The binder covered a mostly helical surface on an XRE family transcriptional regulator from Bacillota. Its first helix lay along the middle of the target sequence, while its third reached toward the N-terminal end. All structures and binding outcomes described here were computed rather than measured.

Target sequence: MQDQLTDHLDQQLKSTSLENFSDYLKNLQQLPSLQDFFSVYIAKHDLKISQIIKNSGISQSYAHEILNGTKPHPSRDYLLALCLGAHMDLKTTQHALRIAQLGELYAKVPRDAAIMMHINNEKWNLIDINIFLEEHGLTVISLSKKIS

Starting binder: NLSFDEKTENFDKYYKLKKPFLEEFDKLNDLLKSGKISPDDAMKEFKKIEKKYMKKKKSLPPMNQMMFERVMSIAKYILKISAEEQRKKIAANQ

Backbone model:
């Protein structure tokens, strides 16, 4: 779903002149939000929201607000915790970050590489990841960051 | 005022109803992208699927009904893109 939309928009931008910008903007109104993305993923994988909340360590209140769209701009660490809690693979995690307009995980950043390695080895436990990060002098995934 | 347990249960019901919709959509979109169904027939089939789930979603709270309608609208947009791409392929082969 997301890959097809991205490819479509990329092709449109290659052929669309600047004078057609307003017409292009009409297509953006129909694009999935972060809430839509999680909604499709949860449904397709038969996940329970309670298990995602438990795995992510995010408060029930804030997790529901992200998932119902009332808090559409979670911090990068909150989004990463949700993705780990949902056992997302790397490609799916990168899509979530892109939709949220947050920096995708990048292999040249040591902290990001550690997270990517855990995901690629199917290691999603947030506590274990944070122990690994701390052991290597890397900033842990913090859930205390303020919401703005 | 719903408790967090009630909100969680409503979301779980919403996701359980959405899964068969998404499966029917994915199958239809795959048939269209592979050329096994015409663009016009695919759009007609989606209208049947949409009508079915507009009825089934009535069992959900109003907020989850609105969320479901948005997902169906996004699916319709994706199917239209696939239909346009397939029409171009058909035209190019003539």
């Amino acid at each position: 779903m997301q890959d097809q939309l991205t490819d479509h928009l990329d092709q449109q931008l290659k052929s669309t002149s600047l004078e057609n910008f307003s017409d292009y903007l009409k297509n953006l109104q129909q694009l999935p939000s972060l809430q839509d993305f999680f909604s499709v993923y949860i449904a397709k994988h038969d996940l329970k929201i309670s298990q995602i909340i438990k795995n992510s360590g995010i408060s029930q209140s804030y997790a529901h607000e992200i998932l119902n769209g009332t808090k559409p701009h979670p911090s990068r660490d909150y989004l990463l915790a949700l993705c780990l809690g949902a056992h997302m693979d790397l490609k799916t995690t990168q899509h979530a970050l892109r939709i949220a307009q947050l920096g995708e995980l990048y292999a040249k950043v040591p902290r990001d590489a550690a997270i990517m390695m855990h995901i690629n080895n199917e290691k999603w436990n947030l506590i274990d990841i944070n122990i690994f990060l701390e052991e290597h002098g890397l900033t842990v995934i913090s859930l205390s960051k303020k919401i703005s | 005022n719903l408790s967090f347990d009630e909100k969680t249960e409503n979301f779980d019901k919403y996701y359980k109803l959405k899964k068969p919709f998404l499966e029917e959509f994915d199958k239809l979109n795959d048939l269209l992208k592979s050329g096994k169904i015409s663009p016009d027939d695919a759009m007609k089939e989606f209208k049947k699927i949409e009508k079915k789930y507009m009825k089934k979603k009535k069992s959900l709270p109003p907020m989850n009904q609105m969320m479901f309608e948005r997902v169906m609208s996004i699916a319709k947009y994706i199917l239209k893109i696939s239909a346009e791409e397939q029409r171009k392929k058909i035209a190019a082969n003539q």

Each trial swapped binder residues in the parent, the best design up to that point, and was judged against it.

## Trial 1: F4M/R70L/Y77F

In the starting binder, F4 rested against target Q60, S61 and H64, and Y77 against target L5 and Q30. R70 formed a salt bridge with target D36 and a hydrogen bond to the target backbone at L31. With F4M/R70L/Y77F in place, predicted binding was far weaker, and the parent was kept. No reliable pose emerged. Leucine cannot make arginine's polar bonds, a plausible cost, but the trial did not separate the swaps.

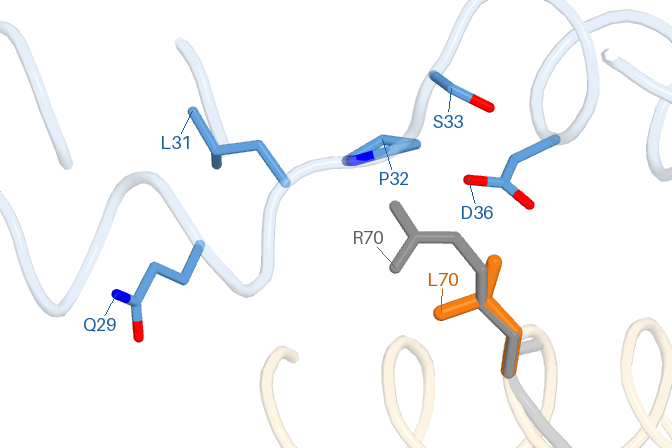
R70L laid onto the parent's pose near target L31, P32 and D36, with the old side chain gray, the new one orange and target residues blue. Throughout, dashed lines are the polar contacts of just the one model drawn; the description keeps to bonds found in a majority of the models.

## Trial 2: A75Y

Binder A75, in helix 3, had no steady contact with the target. The predicted effect of A75Y on binding was favorable, and the variant became the parent. The tyrosine reached target M1 and V40, probably covering nonpolar surface that alanine was too short to touch. The gain came despite lost contacts from binder Y14, F25 and N29 to target S39, M1 and Q4, respectively.

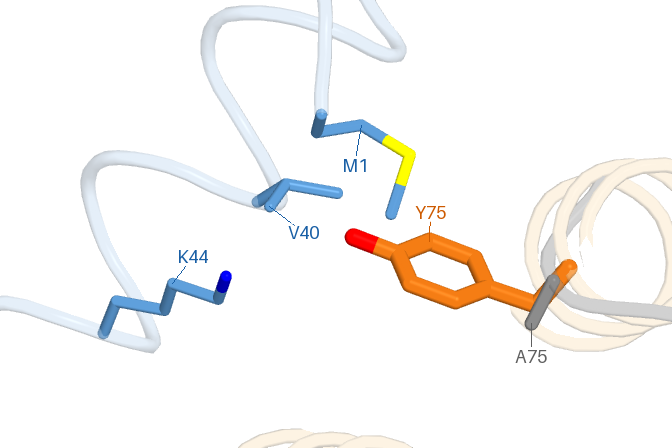
A75Y beside target M1, V40 and K44.

## Trial 3: Y15R

Binder Y15, in helix 1, lay against target S39, I42 and A43. When Y15R was applied, modelled binding weakened sharply, so the swap was dropped. The complex could not be placed with confidence. A flexible, charged side chain was probably a poor substitute for an aromatic ring on this largely nonpolar patch.

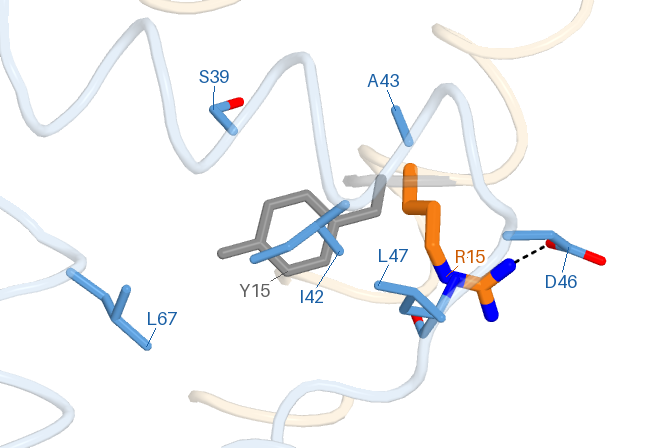
Y15R near target S39, I42 and A43.

## Trial 4: D5Y/K18R/S73T

Binder D5 only grazed target Q60, while S73 hydrogen-bonded to target Q30. K18 lay along the target helix bearing S39 and A43, with a hydrogen bond to the serine. D5Y/K18R/S73T was predicted to impair binding greatly and was discarded. Each swap added bulk, but without a trustworthy pose the loss could not be traced to any of them.

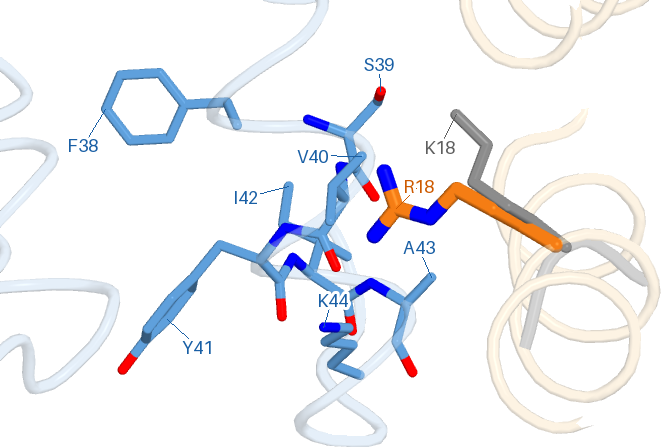
K18R laid onto the parent's pose near target S39, V40 and A43.

## Trial 5: F4D/T8D/Y14F

In helix 1, binder F4 touched target Q60, S61 and H64, T8 touched target I49 and hydrogen-bonded to H64, and Y14 leaned on target S39. The F4D/T8D/Y14F variant was predicted to gain a great deal of affinity and became the parent.

D8 kept the old threonine's contacts and added a hydrogen bond to target Q60. That glutamine also bonded to binder D5 and the backbone of D4, while F14 stayed against target S39. Binder K7 and F11 gained contacts with target H64 and L67, respectively, although K18 lost its bond to target S39. The polar network around Q60 may explain the gain, but no single swap could be credited.

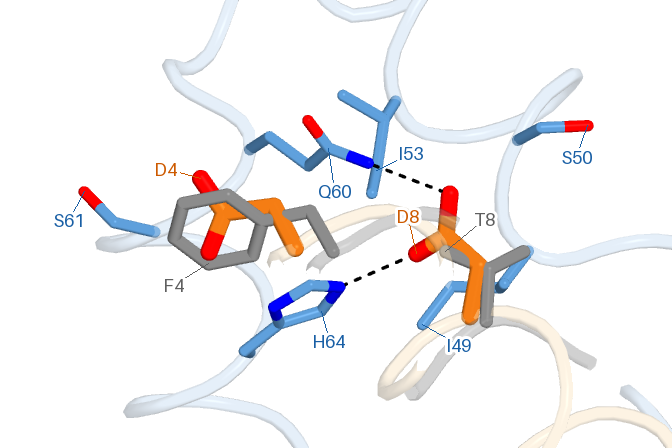
T8D and F4D near target I49, Q60 and H64.

## Trial 6: D4Y

Binder D4 touched target Q60 and H64 and bonded to the former through its backbone. With D4Y in place, computed binding was weaker, and the aspartate was retained. The tyrosine covered target Q60, S61 and H64, as the original phenylalanine had. Binder K18 regained its bond to target S39, but positions 4, 5 and 8 lost theirs to target Q60. A large ring here seemed to obstruct the neighboring polar network.

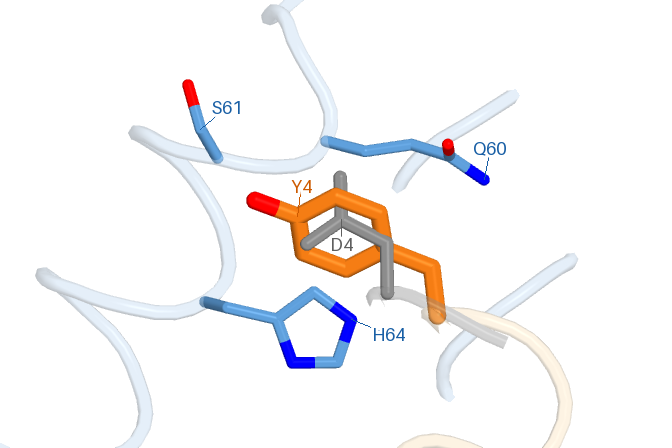
D4Y beside target Q60, S61 and H64.

## Trial 7: D12K

Binder D12, in helix 1, sat against target K48 and hydrogen-bonded to the backbone of target I49. The predicted effect of D12K was severely detrimental, and the parent stood. No dependable pose was found. Lysine cannot accept a hydrogen bond from a backbone amide, and its positive charge was likely repelled by K48.

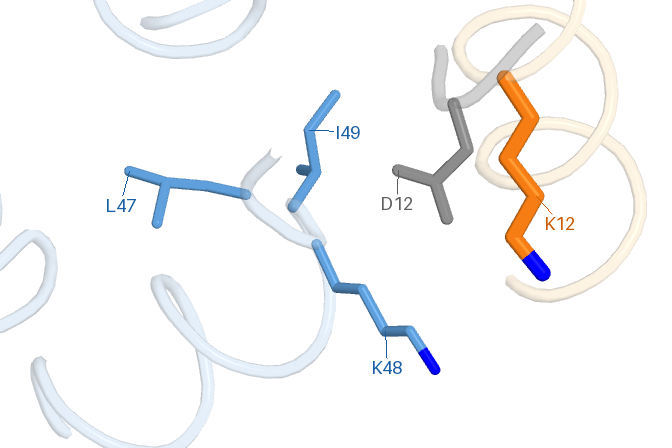
D12K near target L47, K48 and I49.

## Trial 8: E69K

Binder E69, in helix 3, made no lasting contact with the target. When E69K was applied, expected binding stayed about the same, and the swap was not adopted. Lysine likewise found no partner, which probably explains why the charge reversal was tolerated. Contacts from binder M63 to target N68 and from binder I74 to target L31 lapsed without evident cost.

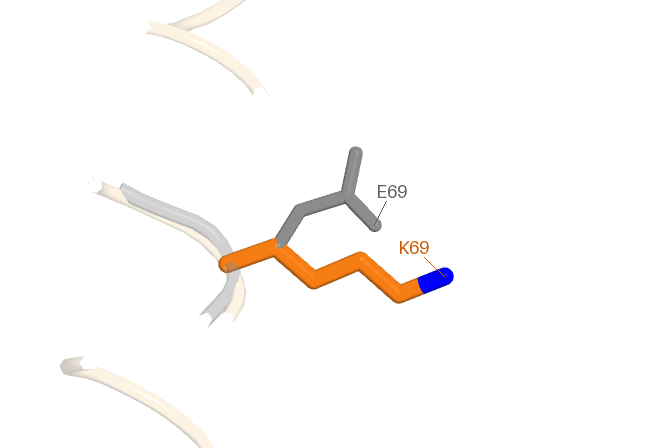
E69K, with no target residue close enough to be drawn.

## Trial 9: D8R

Binder D8 touched target I49 and hydrogen-bonded to target Q60 and H64. D8R was predicted to impair binding severely, so the parent was unchanged. The variant had no credible pose. Arginine is long and donates hydrogen bonds, and it probably could not fit a site that had housed the short acceptors threonine and aspartate.

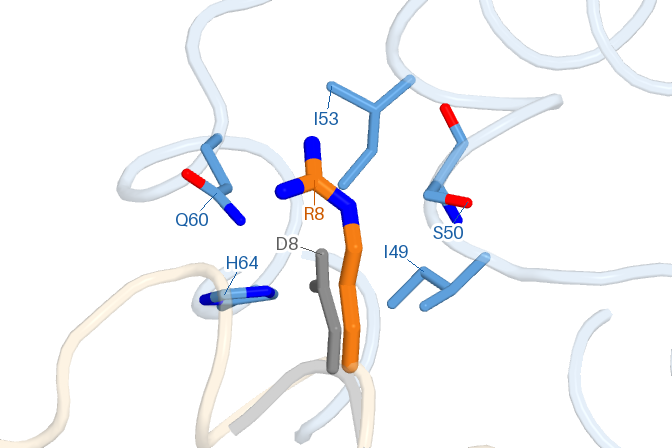
D8R laid onto the parent's pose near target I49, Q60 and H64.

## Trial 10: D8E

The next swap also replaced binder D8, the link between target I49, Q60 and H64. The D8E variant was predicted to lose much of the parent's affinity and was set aside. Glutamate gave up those contacts and bonded to the backbone of target S50, while binder D4 and D5 lost their bonds to target Q60. New contacts from binder Y15, K18 and R70 did not compensate. Because the charge was unchanged, the extra methylene group was the likely problem.

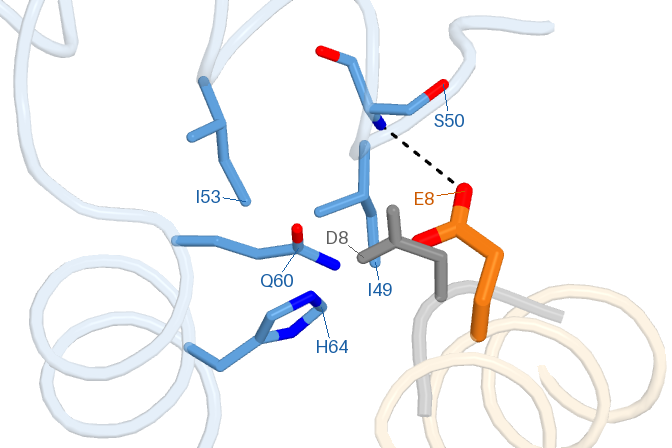
D8E among target I49, S50, Q60 and H64.

## Trial 11: D5L

Binder D5, in helix 1, hydrogen-bonded to target Q60. With D5L in place, modelled binding was weaker, and the swap was dropped. Leucine made no steady contact, binder D4 lost its hold on target Q60 and H64, and binder Y75 left target V40. A side chain unable to hydrogen-bond probably loosened this end of the helix.

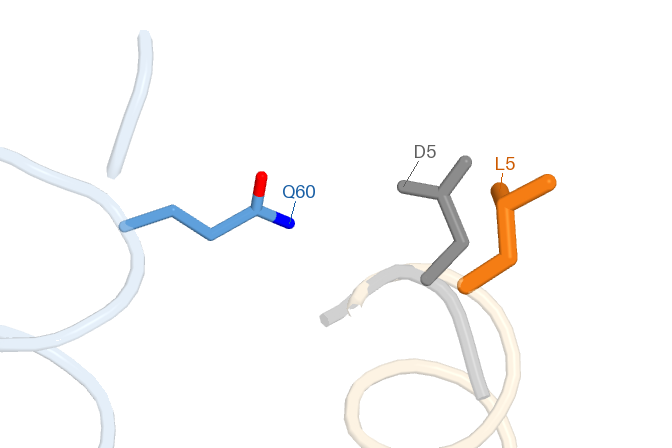
D5L near target Q60.

## Trial 12: S73D

Binder S73, in helix 3, now only brushed target Q30. The computed effect of S73D on binding was essentially neutral, and serine was kept. Aspartate made equally marginal contact, suggesting that this position contributed little in the current parent.

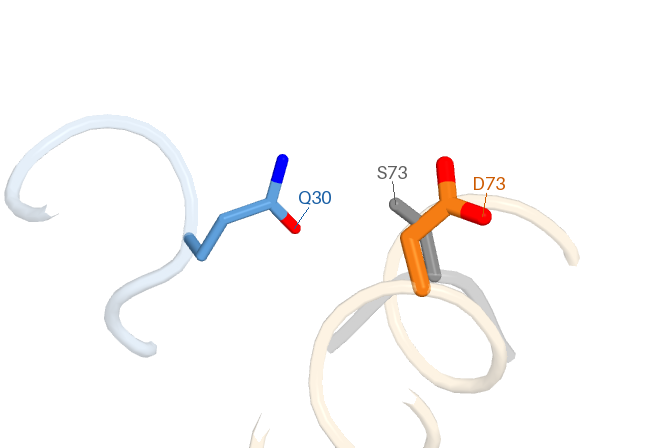
S73D near target Q30.

## Trial 13: K18L

Binder K18, in helix 1, lay against target S39, V40 and A43, with no hydrogen bond. When K18L was applied, predicted binding strengthened, and the variant became the parent. Leucine touched S39 and A43 but not V40, so added contacts did not explain the gain. It may have covered this patch without the cost of partly burying an unpaired charge.

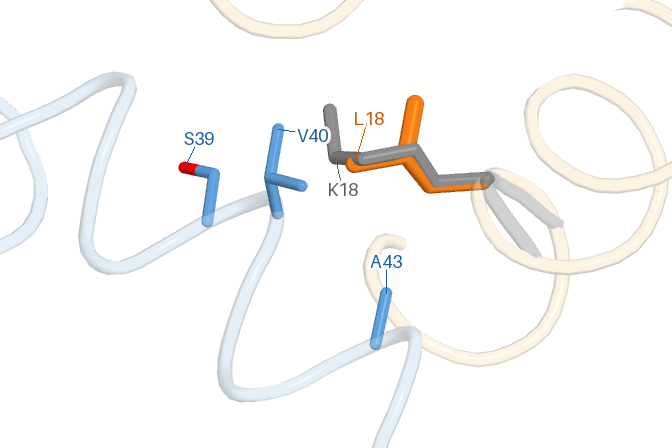
K18L beside target S39, V40 and A43.

## Trial 14: I78R

Binder I78, in helix 3, rested on target M1 and L5. I78R was predicted to leave binding about where it was, and it was not carried forward. Arginine lost M1 but still touched L5, perhaps through the nonpolar part of its side chain.

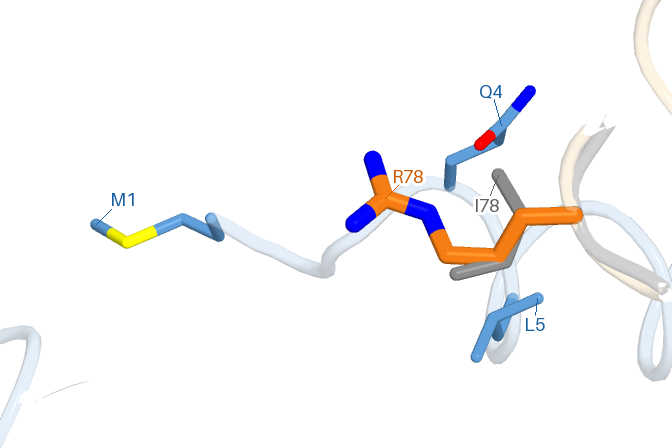
I78R near target M1, Q4 and L5.

## Trial 15: Y77F

Binder Y77, in helix 3, touched target L5 and Q30. The Y77F variant was predicted to keep roughly the parent's affinity, and the parent was retained. Phenylalanine preserved both contacts and also reached target N27, so the hydroxyl appeared dispensable. This pointed toward F4M or R70L as the source of the loss in trial 1, although that parent was different.

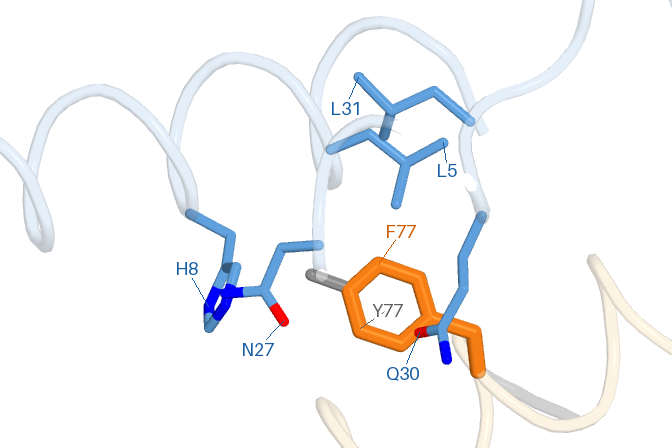
Y77F among target L5, N27 and Q30.

## What the predictions favored

The best design came from trial 13 and carried F4D/T8D/Y14F/K18L/A75Y. It had a confidently modelled interface and was predicted to bind far better than the starting binder.

Final binder: NLSDDEKDENFDKFYKLLKPFLEEFDKLNDLLKSGKISPDDAMKEFKKIEKKYMKKKKSLPPMNQMMFERVMSIYKYILKISAEEQRKKIAANQ

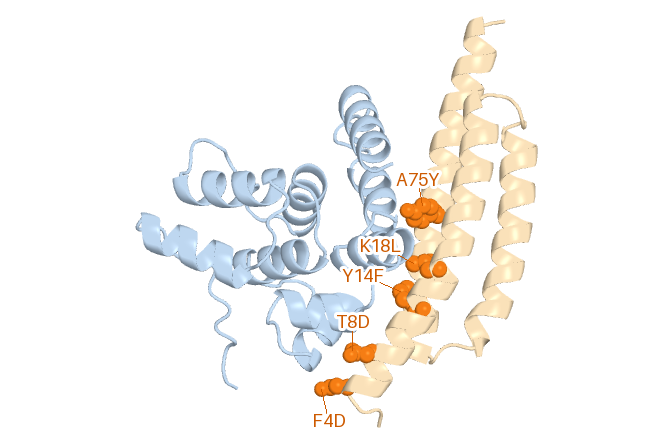
The final complex, with the target pale blue, the binder pale orange and side chains that differ from the start as orange spheres.

Around target Q60 and H64, the predictions favored short polar side chains, specifically aspartates at binder positions 4, 5 and 8. They also favored aspartate at binder 12, beside target K48 and I49. Nonpolar target surface suited binder Y15 and L18 near A43, and Y75 against M1 and V40. Binder F11 against target I49, H64 and L67 persisted but was never varied, as did the salt bridges from binder K19 and D26 to target D46 and K44. The bridge from binder R70 to target D36 also remained, though it was never tested alone.

Binder positions 69, 73, 77 and 78 tolerated the single swaps tried. The predictions argued against tyrosine at binder 4, leucine at 5, a longer side chain at 8 even with the same charge, and positive charge at 12 or 15.